The target is a right-handed beta helix domain-containing protein from Bacillota. Its site is a surface of neighbouring strands and loops, approached here by a nanobody.

Target sequence: MAVINVTPQMDITALIASNNVNEGDILLLEEGIYFQAVNVSKNYIRIIAKGPGVILYGKGTLSAAFTLSDVTGVAIEGIKIRHYSNNGILIESGSGNRIIDNKINNMISDGIAVVSSSGNLVWKK

Starting nanobody: QVQLVESGGGLVQAGGSLRLSCAASGSSGRFLLAGWYRQAPGKQRELVAAITRDGRIYYADSVKGRFTLSRDNAKNTVYLQMNSLKPEDTAVYYCNVDTGDEYWGQGTQVTVSS

At the site, the target's Ile33, Phe35, Ile55 and Tyr57 offer nonpolar surface, while Lys59, Arg82 and His83 offer charged or polar partners. Numbering runs sequentially along each chain and follows no antibody scheme. Nothing here is measured: all structures and outcomes are computed. Each mutant is made from the running best, initially the starting nanobody.

The binder's Leu32, in CDR1, rests against target Ile55. Would L32Y be preferred for engaging the target?

No, the starting design is predicted to bind far better. Tyr32 reaches target Gly53 and Ile55, but binder Asp98 loses its contact with Ile55. The hydroxyl may suit this nonpolar patch poorly.

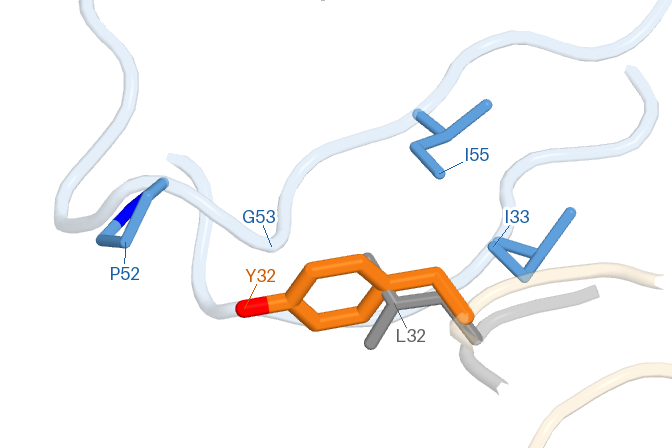
L32Y near target Ile33, Gly53 and Ile55, with the old side chain gray, the new one orange and target residues blue. The close-ups each come from a single predicted structure, whose polar contacts are dashed; only those that persist from model to model count as bonds in the text.

Binder Thr52, in CDR2, lies against target Ile33 and Phe35. In CDR3, Asn96 grazes target His83, and Glu102 hydrogen-bonds to target His83 and Asn105. Is T52L/N96H/E102N a stronger binder?

No, it is predicted to be much weaker. No reliable pose emerges, and the loss cannot be assigned to any one substitution.

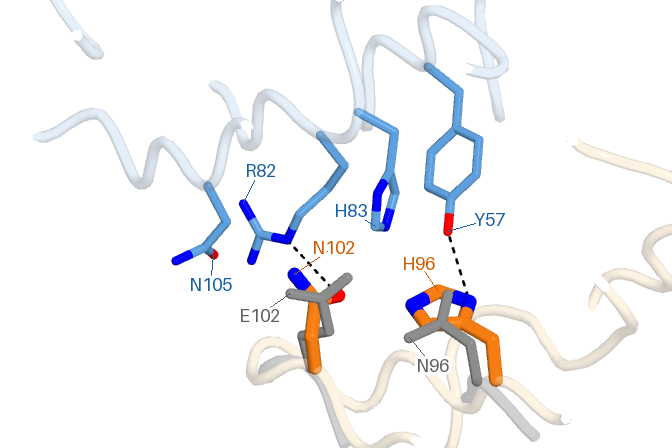
E102N and N96H with target Tyr57, Arg82, His83 and Asn105.

Should we expect N96R alone, replacing the asparagine that grazes target His83, to boost binding?

No, expect a steep decline. The model cannot place this mutant confidently. A long, positive side chain may be unwelcome near target Arg82.

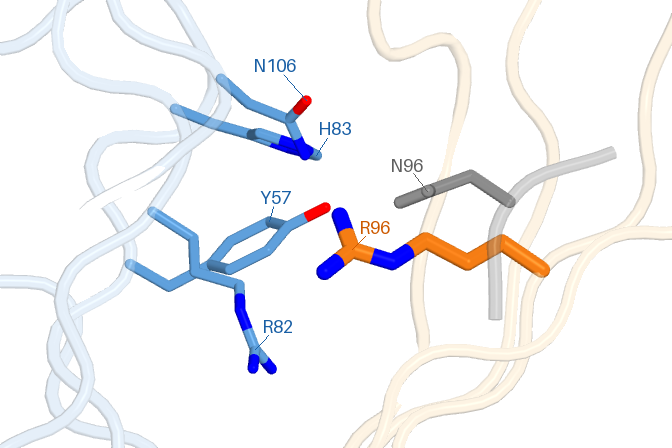
N96R with target Tyr57, Arg82 and His83.

Binder Ala34, in CDR1, has no consistent contact with the target. Does A34M bind less or more avidly than the running best?

More avidly, by prediction, so it is carried forward. Met34 makes no consistent contact either. Elsewhere, binder Leu33 gains target Ile33, the Gly100 backbone hydrogen-bonds to target Lys80, and Glu102 meets target Arg82, while Ala50 leaves target Tyr57. Methionine may act indirectly, adjusting how the binder's loops sit.

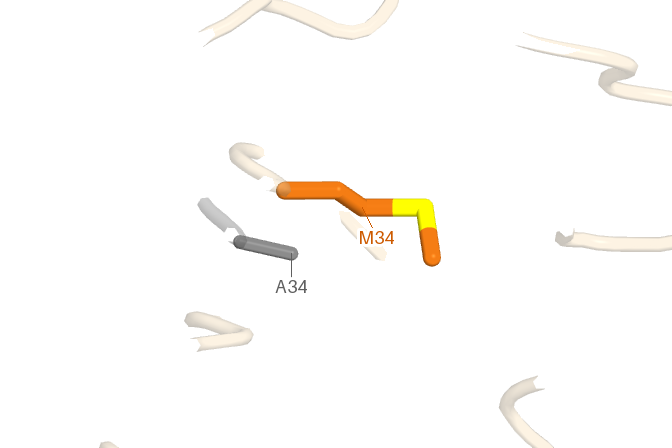
A34M, with no target residue close enough to be drawn.

Binder Asp101, in CDR3, now only brushes target Arg82. Would D101L be preferred over the running best?

No, the running best is predicted to bind far better. Leu101 brushes the same arginine, so contacts do not explain the loss. Removing a negative charge near a basic surface may matter.

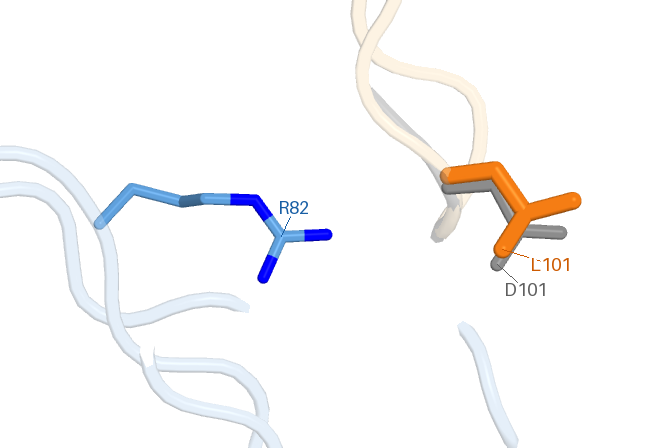
D101L beside target Arg82.

The backbone of binder Gly100, in CDR3, hydrogen-bonds to target Lys80 and Arg82. Is G100D a stronger binder?

No, it is modelled as much weaker. Asp100 only skims target Lys80 and Lys103, and the backbone bonds are gone. A complementary charge apparently cannot make up for them.

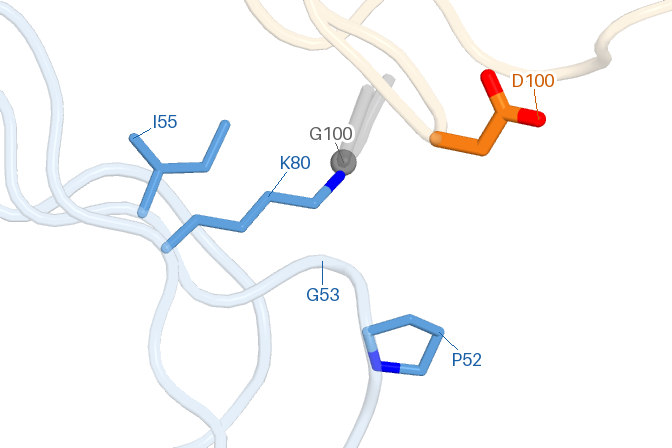
G100D with target Pro52, Gly53, Ile55 and Lys80.

Binder Leu33, in CDR1, contacts target Ile33 and Tyr57. In CDR2, Thr52 contacts target Ile33 and Phe35, while Arg56 hydrogen-bonds to the target's Ile33 backbone and leans on its Phe35. Should we expect L33F/T52A/R56L to boost binding?

No, expect a large decline, with no dependable pose. Disturbing several contacts around target Ile33 may be responsible, though the individual effects cannot be separated.

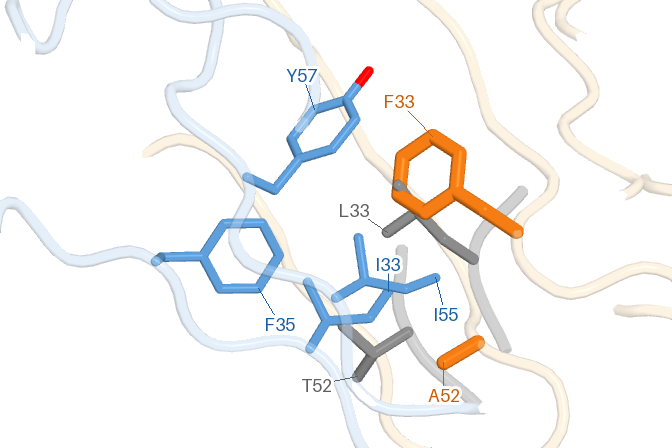
L33F and T52A with target Ile33, Phe35, Ile55 and Tyr57.

Binder Asp98, in CDR3, touches target Ile55 and forms a salt bridge with target Arg82. Does D98E bind less or more avidly?

More avidly in the model, and it becomes the running best. Glu98 keeps both interactions, and binder Asn96 gains a hydrogen bond to target Tyr57. The extra methylene may let the loop settle better while preserving the charge pair.

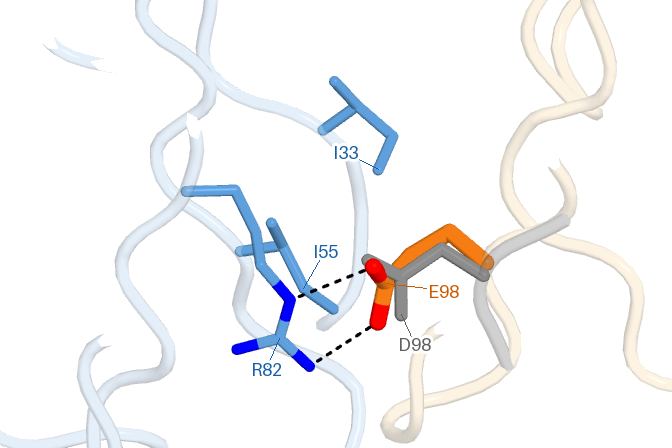
D98E with target Ile33, Ile55 and Arg82.

Binder Leu32 now sits against target Ile33 and Gly53. Would L32T be preferred over the running best?

No, the running best is predicted to bind far better. The mutant's placement is uncertain. Shorter and more polar, threonine probably covers this patch poorly.

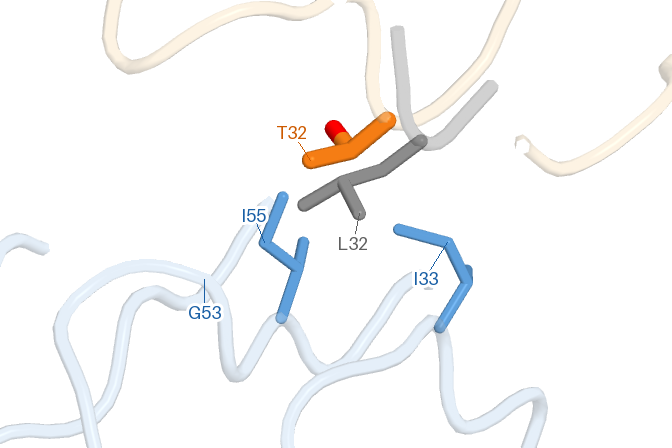
L32T with target Ile33, Gly53 and Ile55.

Is L32G, which removes the side chain touching target Ile33 and Gly53 altogether, a stronger binder?

No, it is predicted to be weaker. The nanobody adopts a different pose, with its Gly32 just grazing target Glu31. Leucine's nonpolar bulk may help hold CDR1 in place.

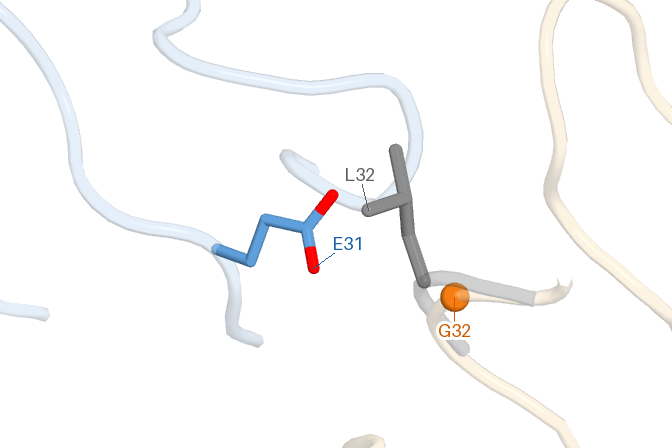
L32G near target Glu31, with the old binder laid onto the new pose.

Binder Thr52 contacts target Ile33 and Phe35, Arg56 hydrogen-bonds to the target's Ile33 backbone, and Asn96 to target Tyr57. Should we expect T52M/R56F/N96V to boost binding?

No, expect a sharp decline. Met52 keeps threonine's partners, but Phe56 has no steady contact and Val96 scarcely reaches target Tyr57. Despite added packing elsewhere, hydrogen bonds from binder Tyr37 to target His83 and binder Asp54 to target Gln9 also vanish. The combined loss of polar contacts is a plausible cause.

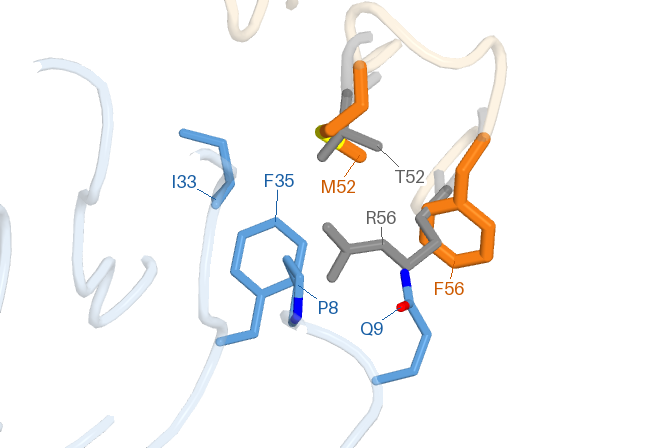
T52M and R56F with target Pro8, Gln9, Ile33 and Phe35.

Binder Tyr58, in CDR2, lies along target Lys59. Asn96 hydrogen-bonds to target Tyr57, and the Gly100 backbone to target Lys80 and Arg82. Does Y58F/N96I/G100F bind less or more avidly?

About equally avidly, by prediction, so the running best stays. Phe58 retains target Lys59, while Ile96 gives up the hydrogen bond. Phe100 keeps only the backbone bond to target Arg82 but covers target Pro52 and Gly53. New packing may offset the lost bonds.

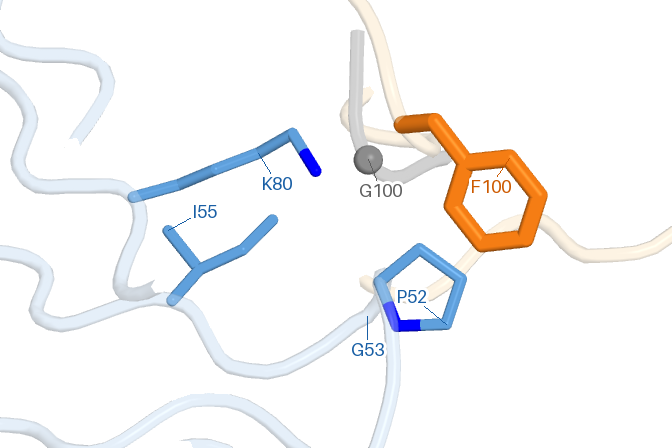
G100F with target Pro52, Gly53, Ile55 and Lys80.

Would T52W, replacing the threonine against target Ile33 and Phe35, be preferred over the running best?

No, the running best is computed to bind far better. Trp52 contacts target Gly32 and Ile33 and hydrogen-bonds to the target's Gly53 backbone, but the pose shifts. Binder Leu32 loses its packing, and binder Arg30 its salt bridge with target Glu31. The large ring seems to displace CDR1 from the target.

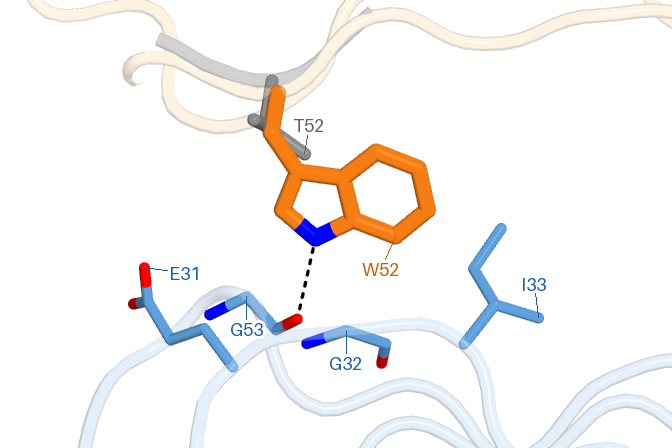
T52W with target Glu31, Gly32, Ile33 and Gly53, the old binder laid onto the new pose.

In the running best, Arg30 of CDR1 pairs with target Glu31. Is R30H a stronger binder?

No, it is predicted to bind about as well, and it is not kept. His30 has no lasting target contact, which suggests that this salt bridge contributes little.

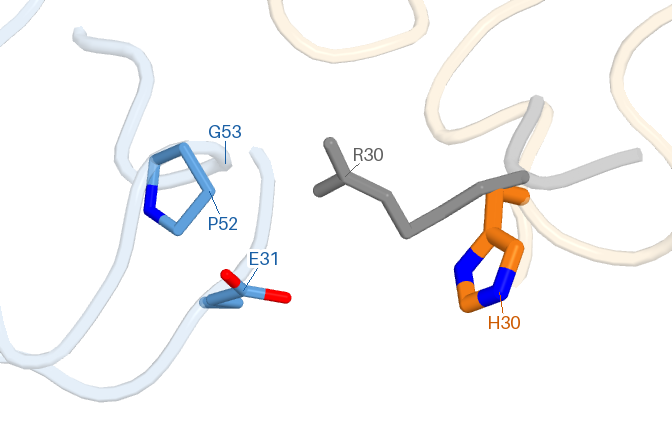
R30H with target Glu31, Pro52 and Gly53.

Binder Leu32 touches target Ile33 and Gly53, Arg53 in CDR2 has no steady partner, and Tyr58 lies along target Lys59. Should we expect L32F/R53S/Y58E to boost binding?

Yes, a boost is predicted, and all three are carried forward. Phe32 spreads over target Glu31, Gly32, Ile33, Gly53 and Ile55. Glu58 touches target Phe35 and forms a salt bridge with target Lys59, while Ser53 has no steady partner. Binder Arg30 loses its bridge to target Glu31, and Tyr37 its hydrogen bond to target His83. A ring without tyrosine's hydroxyl and a new charge pair could both help, but no substitution is tested alone.

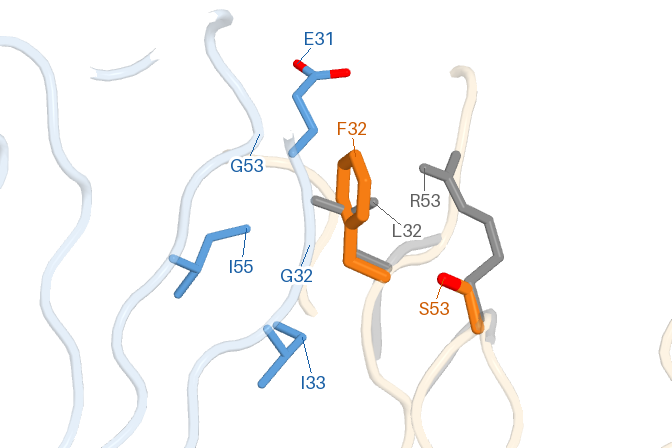
L32F and R53S with target Glu31, Gly32, Ile33, Gly53 and Ile55.

Binder Phe32 covers that patch, Leu33 touches target Ile33, Phe35 and Tyr57, and Thr52 shares the first two. Does F32L/L33R/T52Q bind less or more avidly?

Far less avidly in the prediction, with no trustworthy pose. Putting charged and polar groups against nonpolar surface may be costly, though the smaller residue at binder position 32 could also contribute.

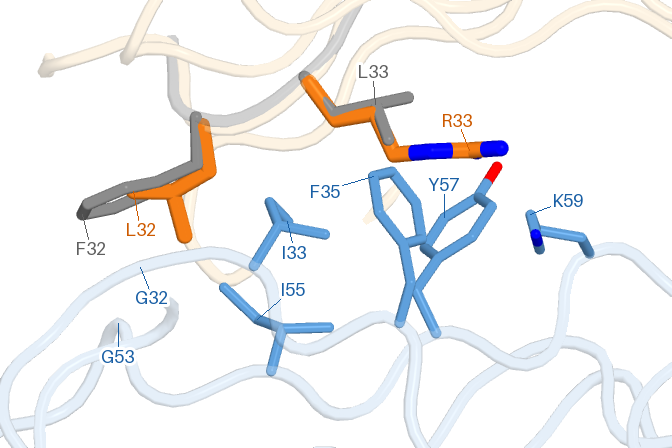
F32L and L33R with target Ile33, Phe35, Ile55 and Tyr57, the mutant laid onto the earlier design's pose.

The best design overall carries L32F/A34M/R53S/Y58E/D98E. It has a confidently modelled interface and is predicted to bind far better than the start.

Final nanobody: QVQLVESGGGLVQAGGSLRLSCAASGSSGRFFLMGWYRQAPGKQRELVAAITSDGRIEYADSVKGRFTLSRDNAKNTVYLQMNSLKPEDTAVYYCNVETGDEYWGQGTQVTVSS

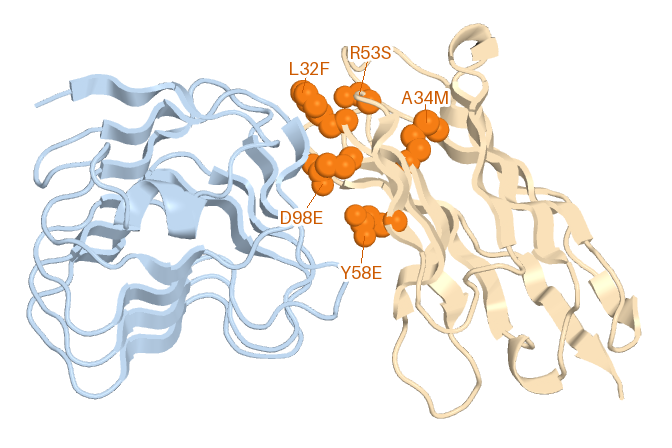
The final complex, with the target pale blue, the binder pale orange and side chains that differ from the start as orange spheres.

The predictions favor a binder that covers the target's Ile33, Phe35, Ile55 and Tyr57 with hydrophobic Phe32 and Leu33 and a compact Thr52, with Met34 apparently helping indirectly. Around that core they favor acidic side chains: Glu58 for target Lys59, Glu98 for target Arg82 and Glu102 for target His83, with Asp101 retained nearby. Hydrogen bonds complete the interface, from binder Tyr37 and Asn96 to target Tyr57, Asp54 to target Gln9, Arg56 to the target's Ile33 backbone, and the Gly100 backbone to target Lys80 and Arg82.

In the binder, the predictions disfavor tyrosine, threonine or glycine at 32, tryptophan at 52, arginine at 96, aspartate at 100 and leucine at 101. They favor added bulk or negative charge only where it fits the existing pose and preserves the CDR3 backbone's hydrogen bonds.